# Sequence variants of a minibinder against a Mut7-C RNAse domain-containing protein

The target was a Mut7-C RNAse domain-containing protein from Candidatus Bathyarchaeota.

Target sequence: MFSFLDSKRFIADGMLGKLTRWLRILGYDVEFKPYEKDETLLDLAKKTGRILLTSDIELYRRAARKGVNVFLVNGKSEVENLAKISEKLGLKLDVEETRCPKCNFRLKMVSPEEVKDKVPETTLKTYREFWVCTNPECGKVYWQGSHWKKIGKTLKEAKNLVNQVKA

Starting binder sequence: QDYEYRPELYEEDGDLIVRLRGRRVGSKLWYAKKMELELDAPPEEIERAFKYLIAKIEKRLYLNIGRDDKDVSVEF

Predicted structure:
Amino acid sequence: MFSFLDSKRFIADGMLGKLTRWLRILGYDVEFKPYEKDETLLDLAKKTGRILLTSDIELYRRAARKGVNVFLVNGKSEVENLAKISEKLGLKLDVEETRCPKCNFRLKMVSPEEVKDKVPETTLKTYREFWVCTNPECGKVYWQGSHWKKIGKTLKEAKNLVNQVKA
Amino acid sequence: QDYEYRPELYEEDGDLIVRLRGRRVGSKLWYAKKMELELDAPPEEIERAFKYLIAKIEKRLYLNIGRDDKDVSVEF
């Protein structure tokens, strides 16, 4: 079980959309502010206590000088990025309770009947478990299909990389 | 100051990738930045993304902060 009260919270710059989605899938609270000015991101990170995620070395250095908690994302792949952030910040790379990858809100499990008009009929015949984003303006529906299998593979690779570093 | 930019727009892993390479004219050092958008992102969002990347690259080129070649990921 993932506990949001015990988890670090993040704010990511606009170049980290993919990493944002990965961390949300892992259940972490990540604010994503694409197109936001650097000064605004710094102010938000300081005001909220969120860890600023950035691949911009200049922004990273400014955040550090201002005493903002910041992590520089500089890996060559998402596997490497996940491994580095996990190792540095002690994040678990286990999926227990996913946040909406699109909007950061919590998901709730729903019956197939509740989503029959929102998903393809073949999906309804194939899968029994569905989740809906609790944000009324989002409403995206999720299930554990082939994309989910790919997610699992990537997380396994990241875990292996973390274990190699610790050894 | 004359800058040279090479924009790219392509699909990767279910995302629309907005990628921009930039350098000072005459320099051998390129910087590259990218963002991921929804595949159905409207043209105005794509334009906004490129403007954002231009600002990030120009800041790097203008200030000459960190001779960090990690942002130059291709072809030199």

All structures and effects on binding described here were computed predictions, not laboratory measurements.

(1) The first variant introduced D15Y, E36T, E38P and L63E into the starting binder, the initial parent sequence. Asp15 had formed a salt bridge with target Arg21, and Glu36 had hydrogen-bonded to the target backbone at Gly17 and Lys18. Glu38 had grazed target Lys102, while Leu63 had no steady contact. The model indicated a much weaker interface. No reliable placement emerged, possibly because two polar anchors were altered together.

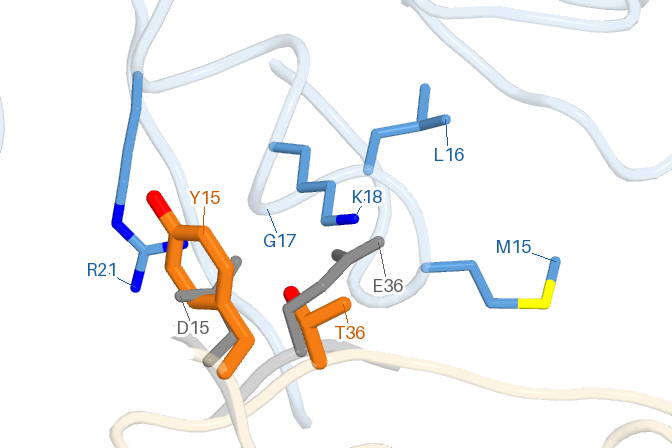
Binder mutations E36T and D15Y near target Gly17, Lys18 and Arg21, with old side chains gray, new ones orange and target residues blue. Here and below, any dashes link polar atoms that lie close in one sampled model; the discussion ignores those that don't recur across predictions.

(2) K33V, K34W, M35H and K56M replaced binder residues around target Met15. Met35 had also touched target Gly14 and Tyr35, and Lys56 had paired with target Asp38 and Asp56. The predicted consequence for complex formation was a large loss. The binding mode became uncertain; disturbed packing and lost charge pairing were both plausible causes.

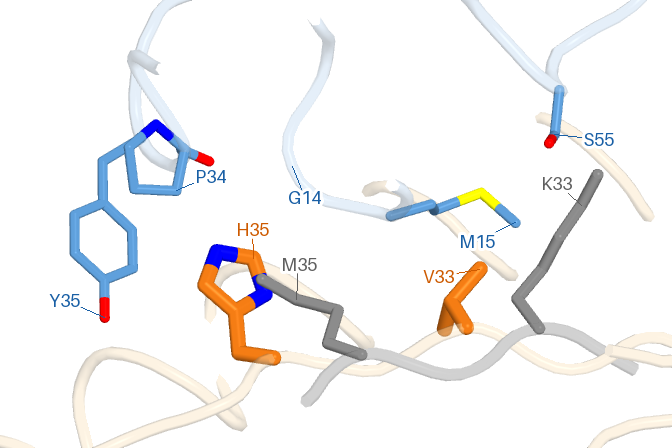
M35H and K33V near target Gly14, Met15 and Tyr35.

(3) E45D, A49F, L53Y and K70R came next. Binder Glu45 had hydrogen-bonded to target Tyr35, which Ala49 brushed; Leu53 had rested against target Met15, and Lys70 had no regular partner. Carrying these mutations, the binder was expected to attach far less firmly. It could not be placed with confidence, perhaps because the added rings crowded the contact face of its helix.

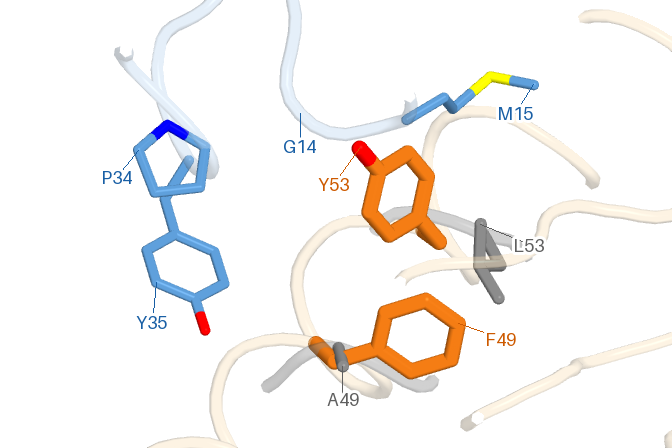
L53Y and A49F near target Met15 and Tyr35.

(4) D13K, M35R, E36R and K70F altered the binder's salt bridge from Asp13 to target Lys18, the contacts of Met35 and Glu36, and the unengaged Lys70. Introduced into the parent sequence, they produced a large loss in computed binding. No dependable complex formed. Positive charges near target Lys18 and in the nonpolar site of binder Met35 may have contributed.

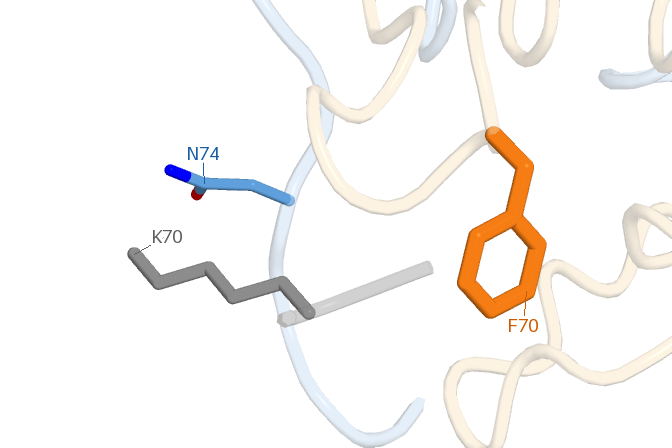
K70F near target Asn74, with the variant superimposed on the parent's pose.

(5) D13Q, E36M, A49K and L53W changed two acidic binder residues contacting target Lys18 and two helix residues facing target Tyr35 and Met15. With these engineered in, the target was predicted to find the binder a far looser partner. Without a trustworthy placement, the effects of lost charge and added bulk could not be separated.

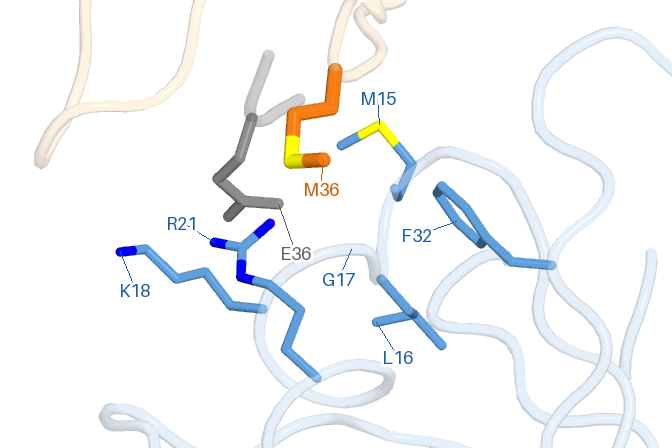
E36M near target Gly17, Lys18 and Arg21.

(6) This variant combined D15Q, L37F, E38Q and R48F. Binder Asp15 had paired with target Arg21 and Arg48 had lain against target Tyr35, while Leu37 and Glu38 had made marginal contacts. The modelled interface weakened greatly. No clear binding geometry remained, and the missing salt bridge was one possible cause.

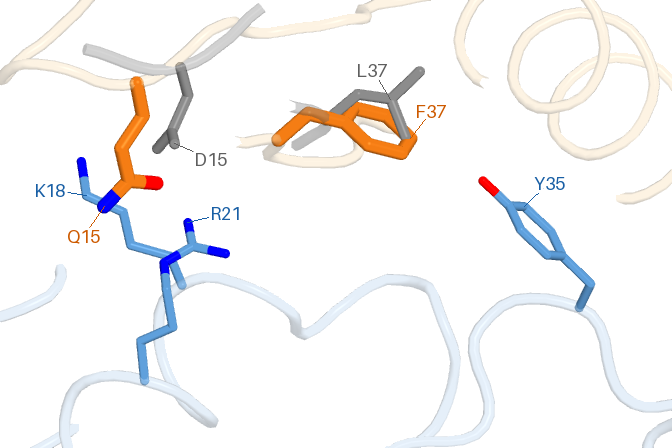
D15Q and L37F near target Lys18, Arg21 and Tyr35.

(7) D15Y alone replaced the binder aspartate paired with target Arg21. Its predicted effect on complex formation was a loss. Tyr15 lay against target Lys18 and Arg21 and hydrogen-bonded to the latter, suggesting that neutral contacts did not compensate for a negative charge beside this basic patch.

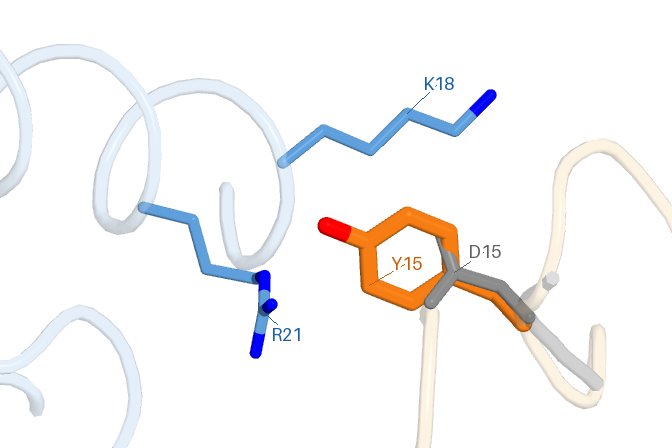
D15Y near target Lys18 and Arg21.

(8) I65H changed a binder loop residue with no persistent target contact. With it, the binder was expected to attach about as firmly, and the parent sequence was retained. His65 also stayed off the target, which probably explained the tolerance.

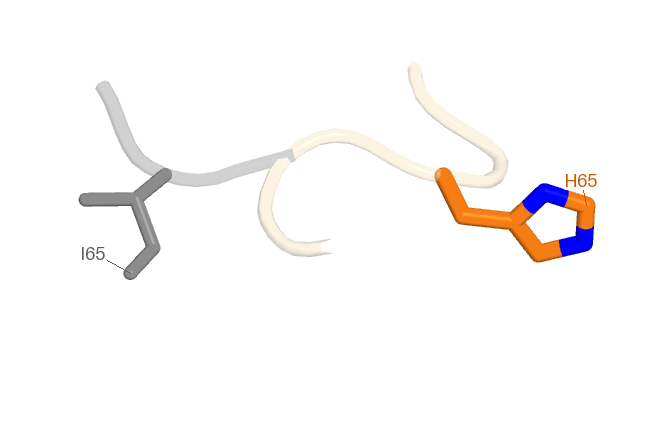
I65H, with the parent superimposed on the variant's pose and no target residue near enough to draw.

(9) M35I replaced the binder strand residue nestled against target Gly14, Met15 and Tyr35. In the parent sequence, it caused a large loss in predicted binding. No convincing complex was found. Hydrophobicity alone therefore seemed insufficient: the shorter, branched isoleucine may have lacked methionine's reach and flexibility.

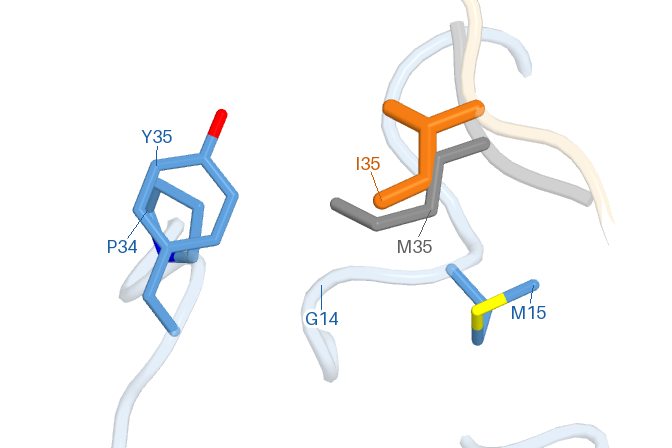
M35I near target Gly14, Met15, Pro34 and Tyr35.

(10) D13W replaced the binder loop residue paired with target Lys18. The target was predicted to find this variant a looser partner. Trp13 only skimmed target Lys150. Binder Ala49 and Lys59 gained contacts with target Tyr35 and Glu58, respectively, but Met35 lost target Met15 and Glu36 lost its hydrogen bond to target Gly17. The salt bridge may have helped position the binder.

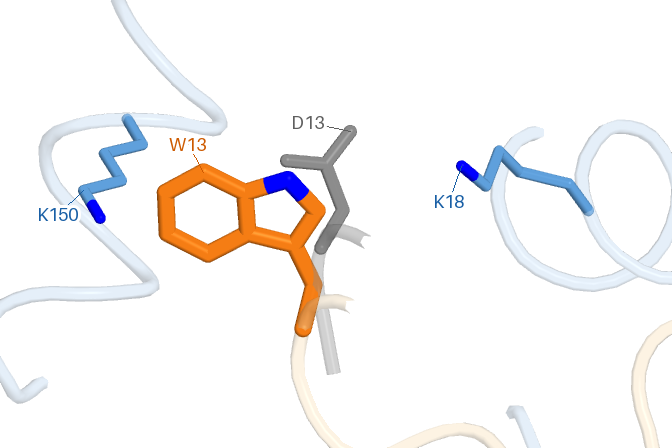
D13W with target Lys18 and Lys150.

(11) K59R changed a binder helix lysine that had paired with target Asp38 while lying near the like charge of target Arg62. The model indicated a stronger interface, and this variant replaced the starting binder as the parent sequence. Arg59 lacked the salt bridge and remained near target Arg62, so its contacts did not explain the gain.

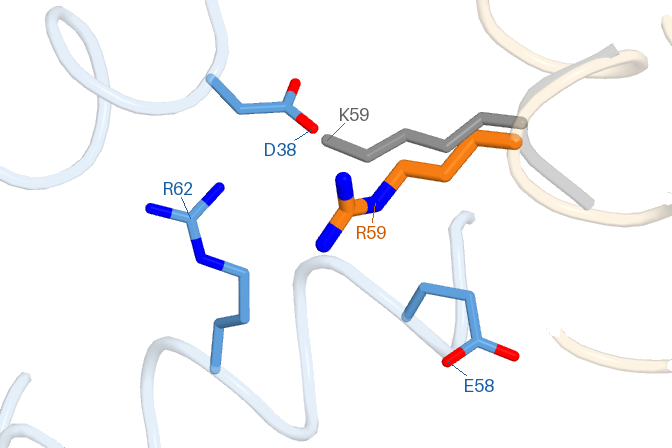
K59R near target Asp38, Glu58 and Arg62.

(12) R21E, K33L, R59K and I65E were made together. Binder Arg21 and Ile65 had no stable target contacts, Lys33 had touched target Met15, and Arg59 had sat near target Arg62. The computed consequence for complex formation was a loss. Leu33 still touched target Met15 and Lys59 regained target Asp38, but Lys56 lost packing against target Asp56. Reversing K59R may have contributed, although it was not isolated here.

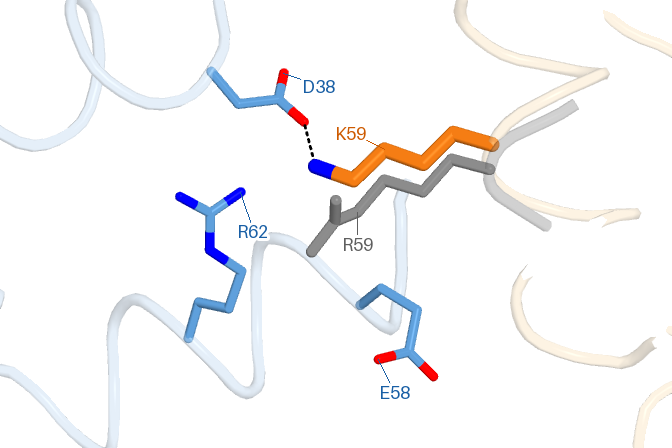
R59K near target Asp38, Glu58 and Arg62.

(13) The next variant carried L29V, E36F, F50Y and V72G. Of the replaced residues, only Glu36 had steadily engaged the target, at Gly17 and Lys18. The binder was expected to attach more firmly, and all four mutations entered the parent sequence. Phe36 lay against target Lys18 without the backbone hydrogen bonds, and binder Glu45 lost its bond to target Tyr35. The ring may have suited the lysine's hydrocarbon stem, but the other mutations could also have helped by adjusting the fold.

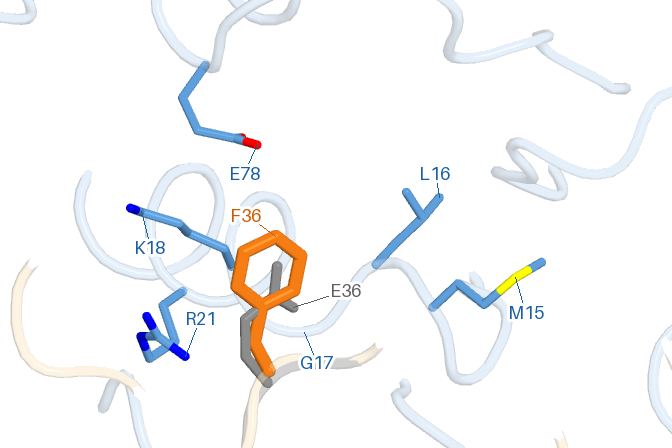
E36F near target Gly17, Lys18 and Arg21.

(14) K33A shortened a binder side chain that had leaned on target Met15. Introduced into the parent sequence, it produced a gain in predicted binding and was kept. Ala33 scarcely reached that methionine, but binder Phe76 now met target Met15 and Asp56, and Glu45 recovered its bond to target Tyr35. Binder Arg60 lost contact with target Ile57 and Glu58. Removing the lysine plausibly let the surrounding residues settle into a better fit.

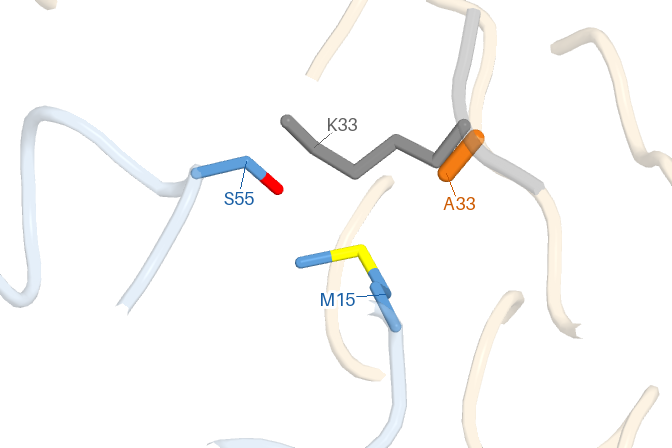
K33A near target Met15 and Ser55.

(15) E45W, R48F, L63R and F76N followed. Binder Glu45 and Arg48 had contacted target Tyr35, Leu63 had touched target Glu58, and Phe76 had met target Met15 and Asp56. With these built in, the binder was predicted to be a far looser partner. Both new rings touched target Tyr35, Asn76 retained target Met15, and Arg63 grazed target Ile57. However, the binder shifted, losing Asp13's salt bridge, Met35's contact with target Tyr35 and Tyr52's hydrogen bond to target Gly14. The added bulk may have displaced it.

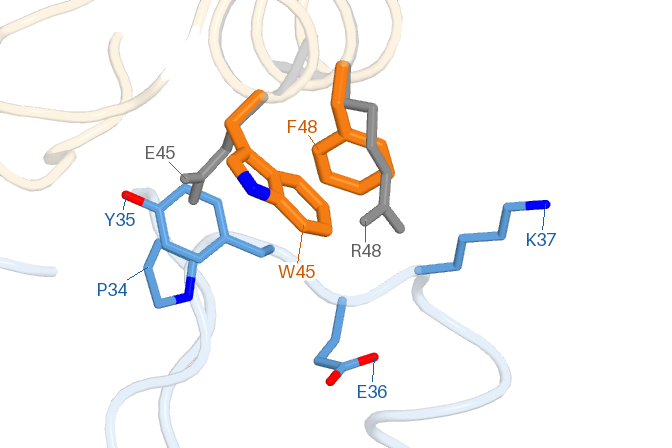
R48F and E45W near target Tyr35, Glu36 and Lys37, with the parent superimposed on the variant's pose.

(16) D15Q, F36Y, L53I and G66N changed the binder's partners for target Arg21, Lys18 and Met15, respectively, plus an unengaged loop glycine. The modelled interface was much weaker. Gln15 touched target Arg21 without a salt bridge, and Tyr36 retained target Lys18. Ile53 hardly reached target Met15, which lost binder Lys56 and Phe76 while gaining Tyr52; binder Met35 also left target Gly14. Lost charge pairing and poorer packing were both likely contributors.

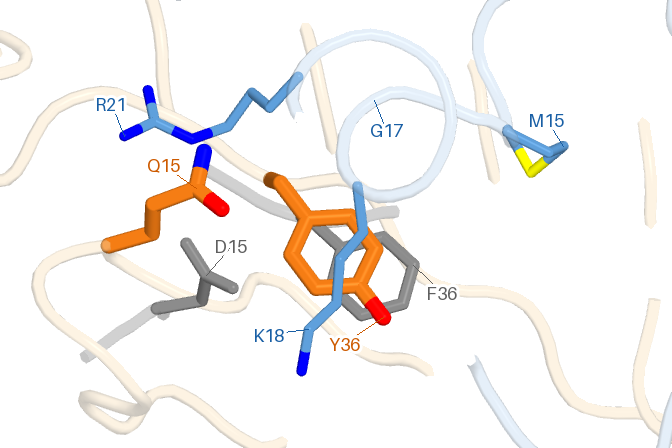
F36Y and D15Q near target Met15, Lys18 and Arg21.

(17) R59K alone replaced a binder arginine that by now formed a salt bridge with target Glu58. It made little difference to predicted complex formation and was not adopted. Lys59 lost that bridge and stayed near target Arg62, suggesting that arginine's earlier advantage depended on the surrounding sequence.

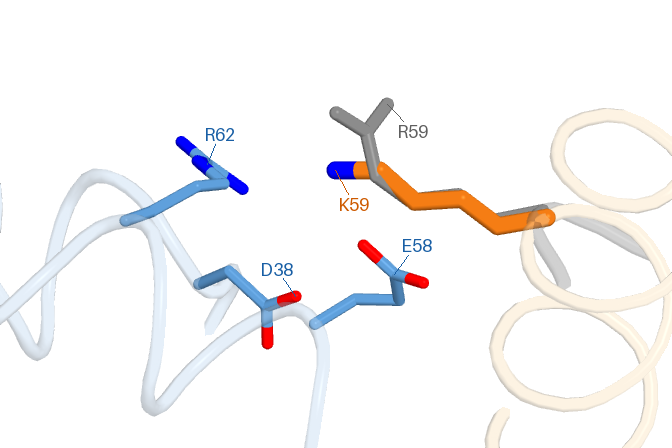
R59K with target Asp38, Glu58 and Arg62.

(18) R60S removed a binder helix arginine paired with target Asp56. Carrying it, the binder was expected to attach with about equal firmness, and the parent sequence stood. Ser60 made no lasting contact. The bridge was perhaps redundant because binder Lys56 also paired with that aspartate in the parent.

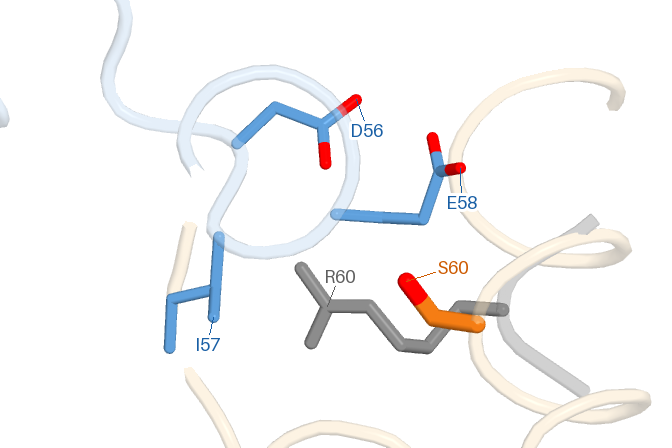
R60S near target Asp56, Ile57 and Glu58.

The best design was variant 14, carrying L29V, K33A, E36F, F50Y, K59R and V72G. Its interface was confidently modelled, and its predicted binding was far better than that of the starting binder.

Final binder sequence: QDYEYRPELYEEDGDLIVRLRGRRVGSKVWYAAKMFLELDAPPEEIERAYKYLIAKIERRLYLNIGRDDKDGSVEF

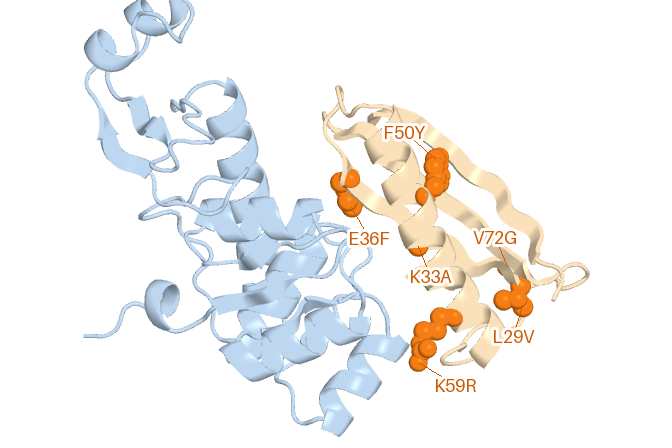
The final complex, with the target pale blue, the binder pale orange and side chains differing from the start as orange spheres.

Overall, the predictions favored a close fit around target Gly14, Met15 and Tyr35. The binder supplied this through flexible, nonpolar Met35, hydrophobic Leu53 and Phe76, and Tyr52, which combined ring packing with a hydrogen bond to the target backbone. Binder Glu45 and Arg48 added a hydrogen bond and packing at target Tyr35. A small side chain was preferred at binder position 33, and phenylalanine was accommodated at 36, although its own contribution was never isolated.

Around this core, the predictions favored acidic binder residues at 13 and 15, opposite target Lys18 and Arg21. Binder Lys56 paired with target Asp38 and Asp56 but was never changed alone, whereas the salt bridges from binder positions 59 and 60 appeared individually dispensable. The predictions argued against isoleucine at binder position 35 and aromatic replacements for Asp13 or Asp15. Less certainly, because the evidence came from combined mutations, they also disfavored new bulky rings at binder helix positions 45, 48, 49 and 53.